User: The target is the bacterial transposase putative helix-turn-helix domain-containing protein.

Target sequence: MIRAKKVRLRPTEEQEKQLWQSAGTARWIFNWTLKMQEMNHRFSGKFIANNNLRKHITKMKKRPKYAWLNHVSNNIAKQAVKDACDVYKKWFDGQKSFKG

Starting nanobody, numbered sequentially along the chain: QVQLQESGGGLVQAGGSLTLSCAVSGLTSNNYIMGWFRQAPGKEREFVAAIDLESEYTYYTDSVKGRFTISRDNAKNTVFLQMNSLKPEDTAVYYCAAADSSRRRRYTPVQRSGYWGQGTQVTVSS

Backbone model:
């Protein structure tokens, strides 16, 4: 399944490094979002809306500790947040169907 | 067996500060979320703050943001709730809770799947 990633078949060494950094950052955002949903949902019973989590990411990017989050475009970060929210919701919905 | 013991509650004047402690034993890993709930007289128990022990990410209910800070002593398996700028509305019994955060347990409410302490009273006088 080849899509979206319109990179050269043989990227330069620097371009390859940038691609790996972006993928690692996107994966981190995905996992961070899953954890934030878990904490909120398990403690408060509510899901956090996608746009609120994206606003939080944007705020984090401005801090030195999280400046490396700028390795991904806003669109890639948006997609990582959305995917994680969808995955968490599907896992929760699957658990209810299995039990009930 | 995970066991939780709260301490640090008491009587304080509005505007004052308290630090609650939750000592935990029996944890076998950092795959737990811990946090605080509170229950005021005649009201339902409500979420206050949570921390993921592995990542140390934190989350707060809106009414305490900027005033309360949850933190952890990595060496002693103790979770703290620093409460500043206390208001009479913060008067409640505060409960510490811990929940297994392993992949298969991430979906269940802490009320049903968690370990709980006995509570510590916080009273904020005006």
């Amino acid at each position: 399944m080849i899509r979206a990633k319109k990179v050269r078949l043989r990227p330069t060494e620097e371009q390859e490094k940038q691609l790996w950094q972006s993928a690692g950052t996107a994966r981190w955002i995905f996992n961070w979002t899953l954890k934030m949903q878990e904490m909120n949902h398990r403690f408060s019973g509510k899901f956090i809306a996608n746009n609120n989590l994206r606003k939080h990411i944007t705020k984090m990017k401005k801090r030195p500790k999280y400046a490396w989050l700028n390795h991904v475009s806003n669109n890639i970060a948006k997609q990582a947040v959305k995917d994680a929210c969808d995955v968490y919701k599907k896992w929760f919905d699957g658990q209810k169907s299995f039990k009930g | 067996q995970v066991q939780l013991q709260e301490s640090g509650g008491g009587l304080v004047q509005a505007g004052g500060s308290l630090t609650l402690s939750c000592a935990v034993s029996g944890l076998t890993s950092n795959n737990y979320i811990m946090g605080w709930f509170r229950q005021a007289p005649g009201k339902e128990r409500e979420f206050v703050a949570a921390i993921d022990l592995e990542s140390e990410y934190t989350y707060y209910t809106d009414s305490v943001k900027g005033r309360f800070t949850i933190s952890r002593d990595n060496a002693k398996n103790t979770v703290f709730l620093q409460m500043n700028s206390l208001k009479p509305e913060d008067t409640a019994v505060y409960y510490c809770a811990a929940a297994d955060s392993s992949r298969r347990r991430r979906y269940t409410p802490v009320q049903r799947s968690g370990y709980w302490g006995q509570g510590t009273q916080v009273t904020v006088s005006s």

Expert: All structures and effects on binding here are computed estimates, untested by experiment.

User: The first step is E54D in the binder's CDR2, where E54 has no stable contact with the target. What happens?

Expert: Predicted affinity is about the same, so E54 stays. D54 makes no stable contact either, which probably explains why shortening the acid matters little in this pose.

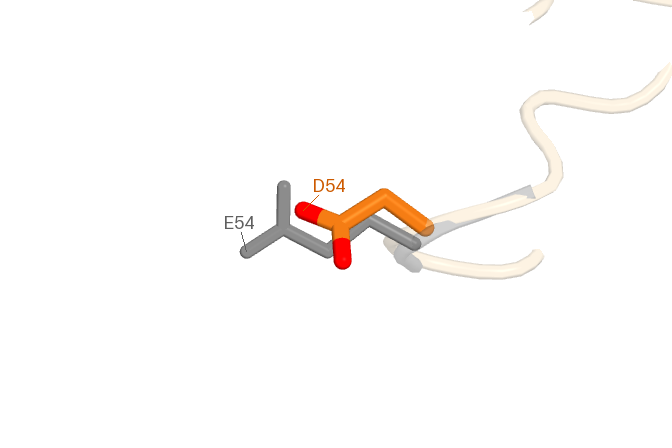
E54D, with the old side chain gray and the new one orange; target residues, blue in close-ups, are too distant to appear here. Each close-up shows one of several predicted models, with close polar atoms joined by dashes; only those that persist from model to model count as bonds in the text.

User: What about R104L in CDR3? R104 also lacks a lasting contact.

Expert: This is predicted to strengthen binding and is carried forward. L104 packs against target K35 and the pose shifts. Binder E54 gains a salt bridge to target K35 and a backbone hydrogen bond to Y66. Binder D52 moves its packing from target K35 to M36, and binder Y57 leaves target W28 and K35. Leucine plausibly suits the lysine's hydrocarbon stem, where arginine would bring a like charge.

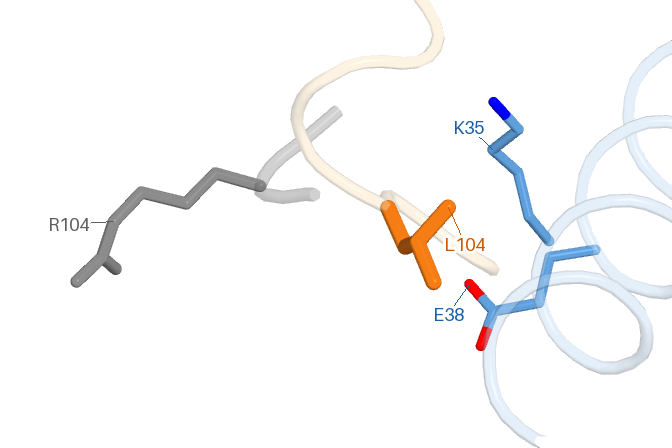
R104L with target K35 and E38, the old binder overlaid on the new pose.

User: D52 in CDR2 now has a salt bridge to target K35 and rests against M36. How does D52E fare?

Expert: Predicted affinity falls, and D52 stays. E52 keeps both contacts, but binder Y59 loses its hydrogen bond to the target's M36 backbone and its packing with I48. The extra length may unsettle these neighbors.

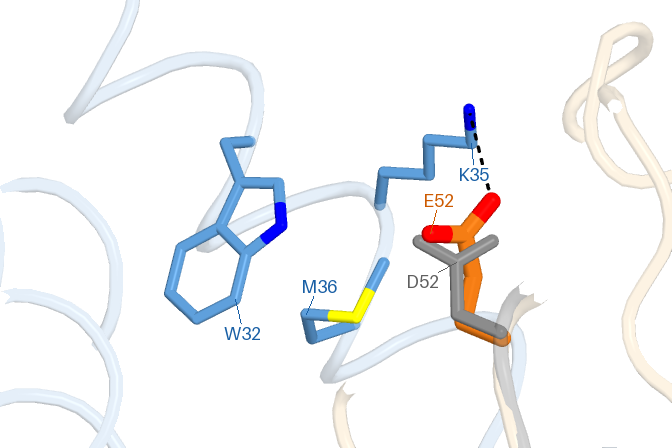
D52E beside target W32, K35 and M36.

User: Y57 in CDR2 lies against target W32, M36, I48, L53 and H56, with a backbone hydrogen bond to H56. What does Y57N do?

Expert: The variant is a far poorer predicted binder and is dropped. It has no reliable pose from which to read contacts. Asparagine is probably too small and polar to replace a ring in this largely hydrophobic patch.

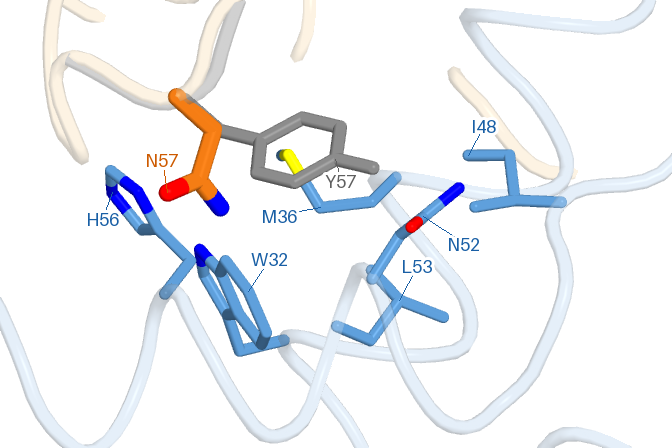
Y57N overlaid on the earlier pose, among target W32, M36, I48, N52, L53 and H56.

User: And P109D in CDR3, where the proline only grazes target R42?

Expert: It is expected to hurt, so P109 remains. D109 finds no stable partner, and packing is lost between binder F47, Y59 and A99 and target S44, I48 and F43, respectively. Proline may hold the loop in a shape that supports contacts elsewhere.

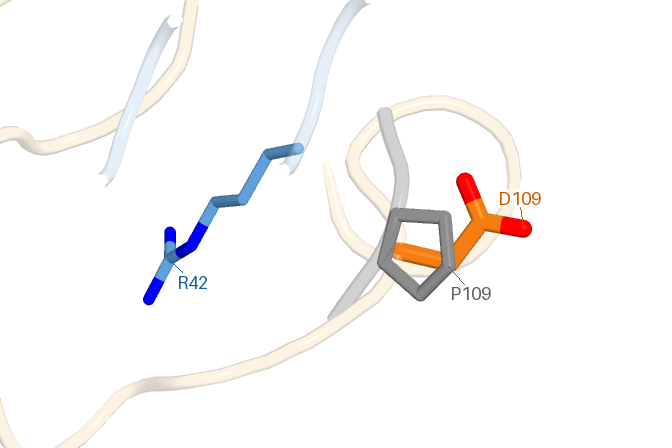
P109D near target R42.

User: The next step combines D52N with D100E and S101I in CDR3. D52 contacts target K35 and M36, D100 has a backbone hydrogen bond to target R42, and S101 touches target M39. What is the result?

Expert: Predicted affinity falls sharply, and none is kept. No dependable pose emerges. Lost charge at 52 or added bulk in CDR3 could contribute, but the effects cannot be separated.

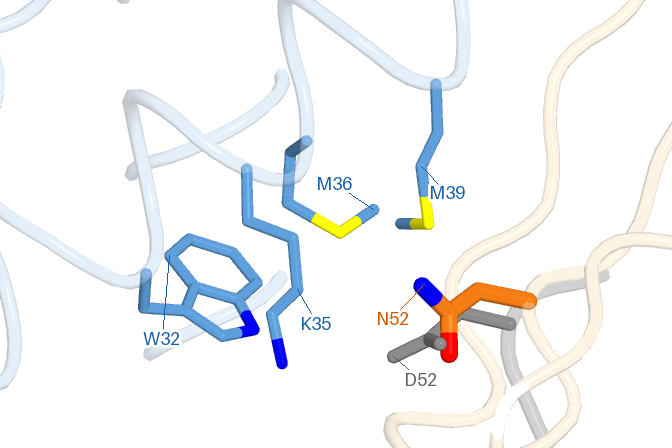
D52N with target W32, K35, M36 and M39.

User: What if D52Y alone replaces that acid beside target K35 and M36?

Expert: This is expected to be a weaker binder and is set aside. Y52 packs against target K35, M36 and M39, but a hydrogen bond replaces the salt bridge to K35. Binder Y59 loses its bond to the target's M36 backbone, as with D52E, suggesting that larger residues fit poorly here.

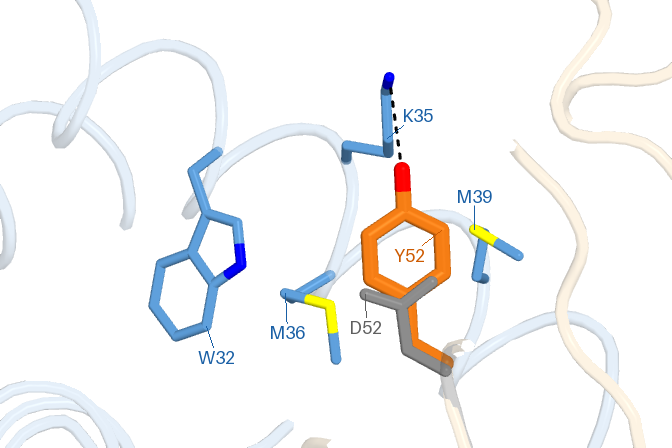
D52Y alongside target W32, K35, M36 and M39.

User: R105 in CDR3 only brushes target E38 and R42. How does R105G compare?

Expert: Predicted affinity rises, making this the best design so far. G105 forms a backbone hydrogen bond to target E38. Binder D62 gains a salt bridge to target K46, and binder S101 now meets target K35. Glycine's flexibility may let the loop settle closer to the helix.

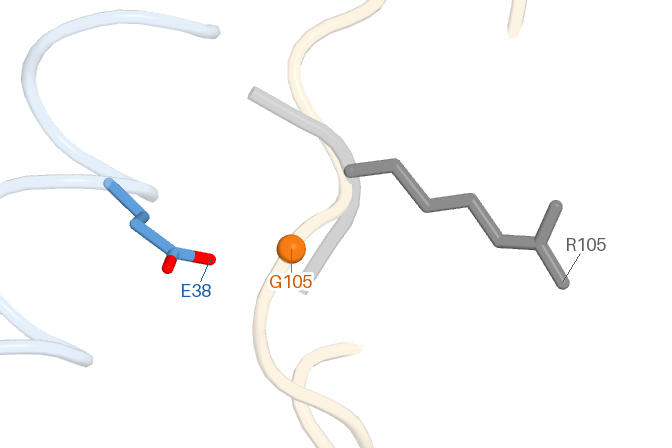
R105G with target E38, the old binder overlaid on the new pose.

User: How about E54S, S55T and E56D together in CDR2? E54 bonds to target K35 and Y66. S55 hydrogen-bonds to target W32, packs against W32 and M60, and has backbone bonds to H56 and R63. Binder E56 forms a salt bridge with target R63.

Expert: The set is predicted to weaken binding greatly and is discarded. The pose shifts, S54 and D56 have no stable contacts, and T55 merely skims target K35. Binder Y57 also leaves target M36 and I48. Losing both salt bridges may release the loop, though no single mutation can be blamed.

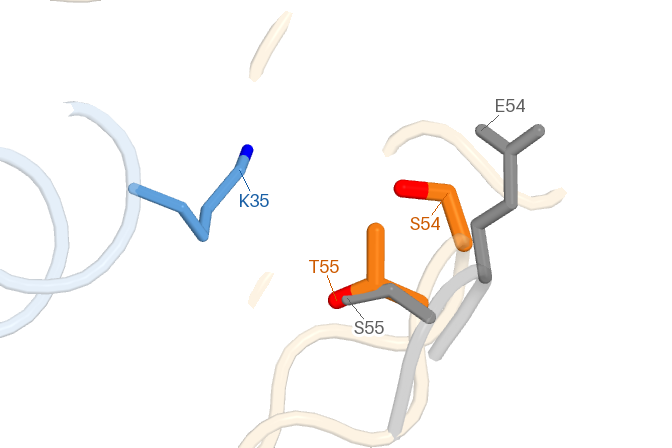
S55T and E54S with target K35, the old binder overlaid on the new pose.

User: Next come E54A, L104R and G105R. E54 bonds to target K35 and Y66, L104 lies against target L34 and K35, and G105 bonds to target E38. What follows?

Expert: The result is a much poorer predicted binder, so the best design so far stands. In a shifted pose, A54 and R104 lack stable contacts, R105 makes a backbone hydrogen bond to target R42, and binder S55 loses target W32. Undoing two favorable mutations is a likely cause, leaving the role of E54A unclear.

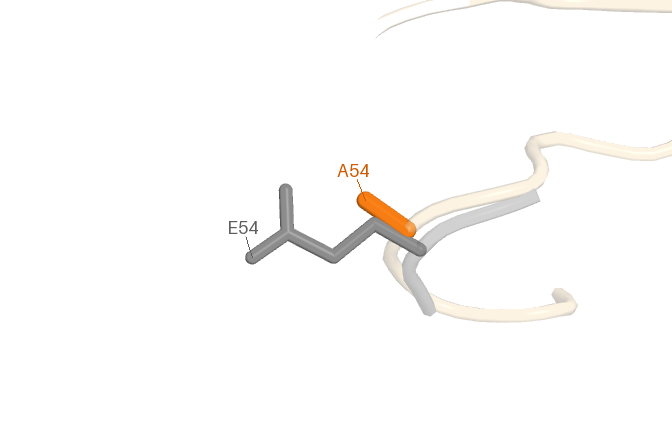
E54A, with the old binder overlaid on the new pose and no target residue near enough to draw.

User: What of I33G, E54D and Y107T? I33 in CDR1 packs against target M39 and F43, E54 still engages target K35 and Y66, and Y107 in CDR3 touches target E38 and W91.

Expert: Together they are expected to help, and all three are carried forward. D54 forms a salt bridge with target K65 instead of K35, keeping the backbone bond to Y66 and adding another hydrogen bond there. G33 hardly reaches target M39 and F43, T107 retains target W91, and binder R106 comes near the like charge of target R42. The shorter acid may suit the target's loop in this pose, but E54D alone was neutral in the starting design, and credit belongs to the set.

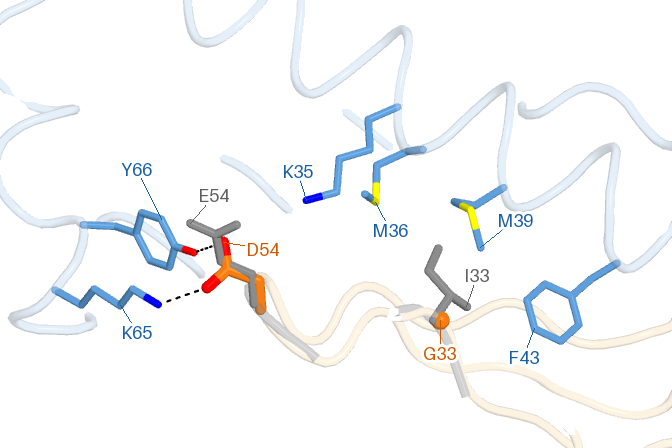
E54D and I33G with target K35, M36, M39, F43, K65 and Y66.

User: Another step combines G35H, D54P and R103N. G35 in CDR1 grazes target F43, D54 bonds to target K65 and Y66, and R103 in CDR3 brushes target E38. How does it do?

Expert: Predicted affinity falls steeply, and the set is rejected. Without a trustworthy pose, contacts cannot explain it. Proline removes the acid and constrains the backbone, though either other mutation could also matter.

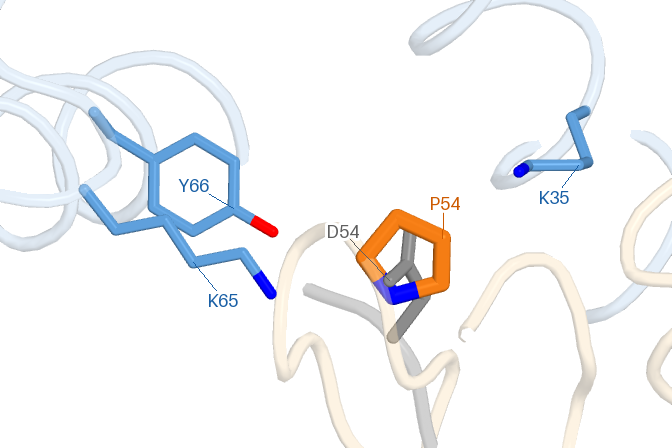
D54P near target K35, K65 and Y66.

User: What does S55T do alone, given the serine's contacts with target W32, H56, M60 and R63?

Expert: Predicted binding is essentially unchanged, and S55 stays. T55 keeps the hydrogen bonds to target W32 and H56 and adds packing with W28 and Y66. The backbone bond to target R63 goes, as does binder D62's salt bridge, so gains and losses may cancel.

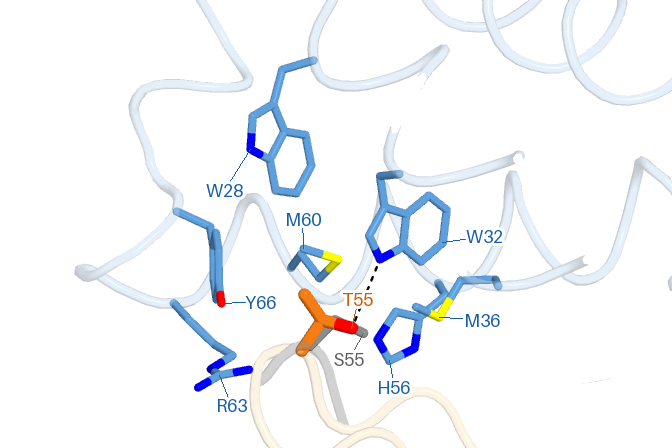
S55T among target W28, W32, M36, H56, M60, R63 and Y66.

User: And D54Q, Y57N and L104I? D54 engages target K65 and Y66, Y57 fills the patch around target W32 and I48, and L104 rests on target L34 and K35.

Expert: This combination is expected to be a weaker binder and is not kept. The pose shifts, with Q54 hydrogen-bonding to target K35, N57 touching only target M36, and I104 making no stable contact. Binder S55 also loses target W32. Losing the ring is a plausible cause, given Y57N alone, but this step does not isolate it.

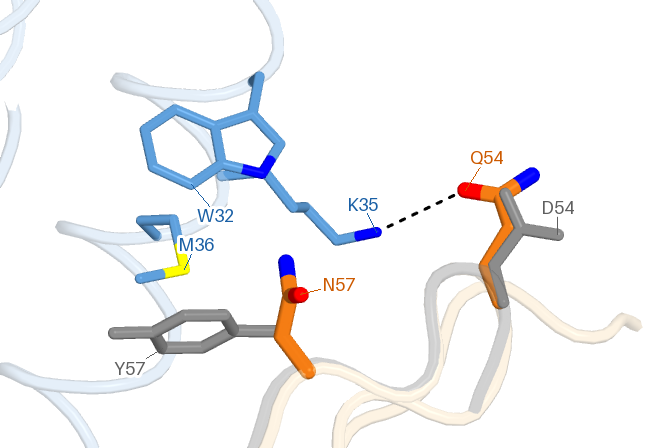
Y57N and D54Q with target W32, K35 and M36, the old binder overlaid on the new pose.

User: T108 in CDR3 has a backbone hydrogen bond to target R42. What comes of T108D?

Expert: Predicted affinity holds roughly level, so T108 remains. D108 keeps that bond and adds a salt bridge to R42. The cost of stripping water from the charges may offset their attraction.

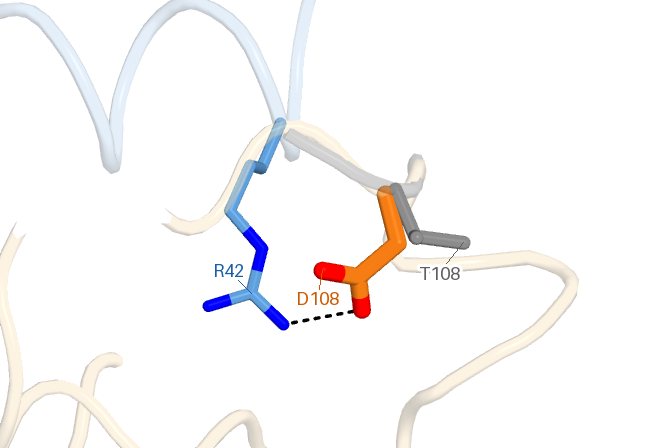
T108D beside target R42.

User: What about G35L, D52N and Y59F? G35 skims target F43, and D52 now just packs against target M36. Y59 in CDR2 hydrogen-bonds to the target's M36 backbone and touches M36, N40 and I48.

Expert: They are expected to hurt considerably and are dropped. L35 packs against target F43, but binder F37 and A99 lose it. N52 still touches target M36, while F59 meets target M36, M39, N40 and F43 without the hydrogen bond. Crowding by leucine, the lost charge or the missing hydroxyl could each contribute.

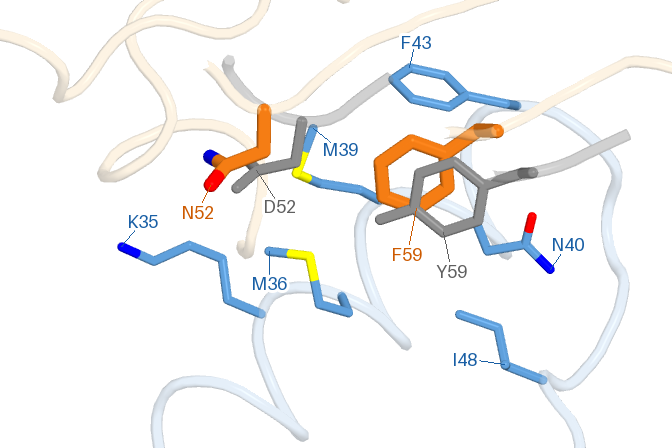
Y59F and D52N with target K35, M36, M39, N40, F43 and I48.

User: Which design is best overall?

Expert: The one carrying I33G, E54D, R104L, R105G and Y107T is a far better predicted binder than the start, with a confidently modeled interface.

Its sequence: QVQLQESGGGLVQAGGSLTLSCAVSGLTSNNYGMGWFRQAPGKEREFVAAIDLDSEYTYYTDSVKGRFTISRDNAKNTVFLQMNSLKPEDTAVYYCAAADSSRLGRTTPVQRSGYWGQGTQVTVSS

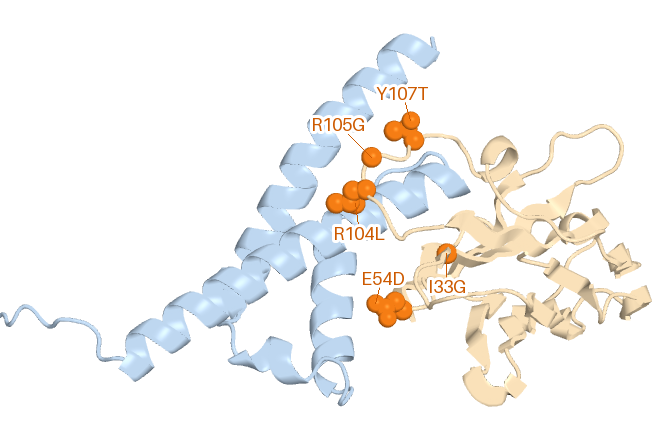
The final complex, with the target pale blue, the binder pale orange and side chains that differ from the start as orange spheres.

User: What does this target want from a binder?

Expert: In CDR2, the predictions favor aromatic Y57 against target W32, M36, I48, L53 and H56, and a small hydroxyl residue at 55, serine or threonine, bonding to target W32. They prefer compact D52 to glutamate or tyrosine. An acid at 54 near the target's lysines and tyrosine at 59 also appear favored, though that evidence comes from combined mutations.

In CDR3, they favor leucine at 104 against target L34 and K35, glycine at 105 and proline at 109, with backbone hydrogen bonds tying the loop to target E38 and R42. Binder F37, F47, A50 and A99 provide a hydrophobic seat for target F43.

The predictions argue against a small polar residue at 57, bulk at 52, arginine at 104 or 105, and changing 54 through 56 together to serine, threonine and aspartate. An added salt bridge, as at 108, need not raise predicted affinity.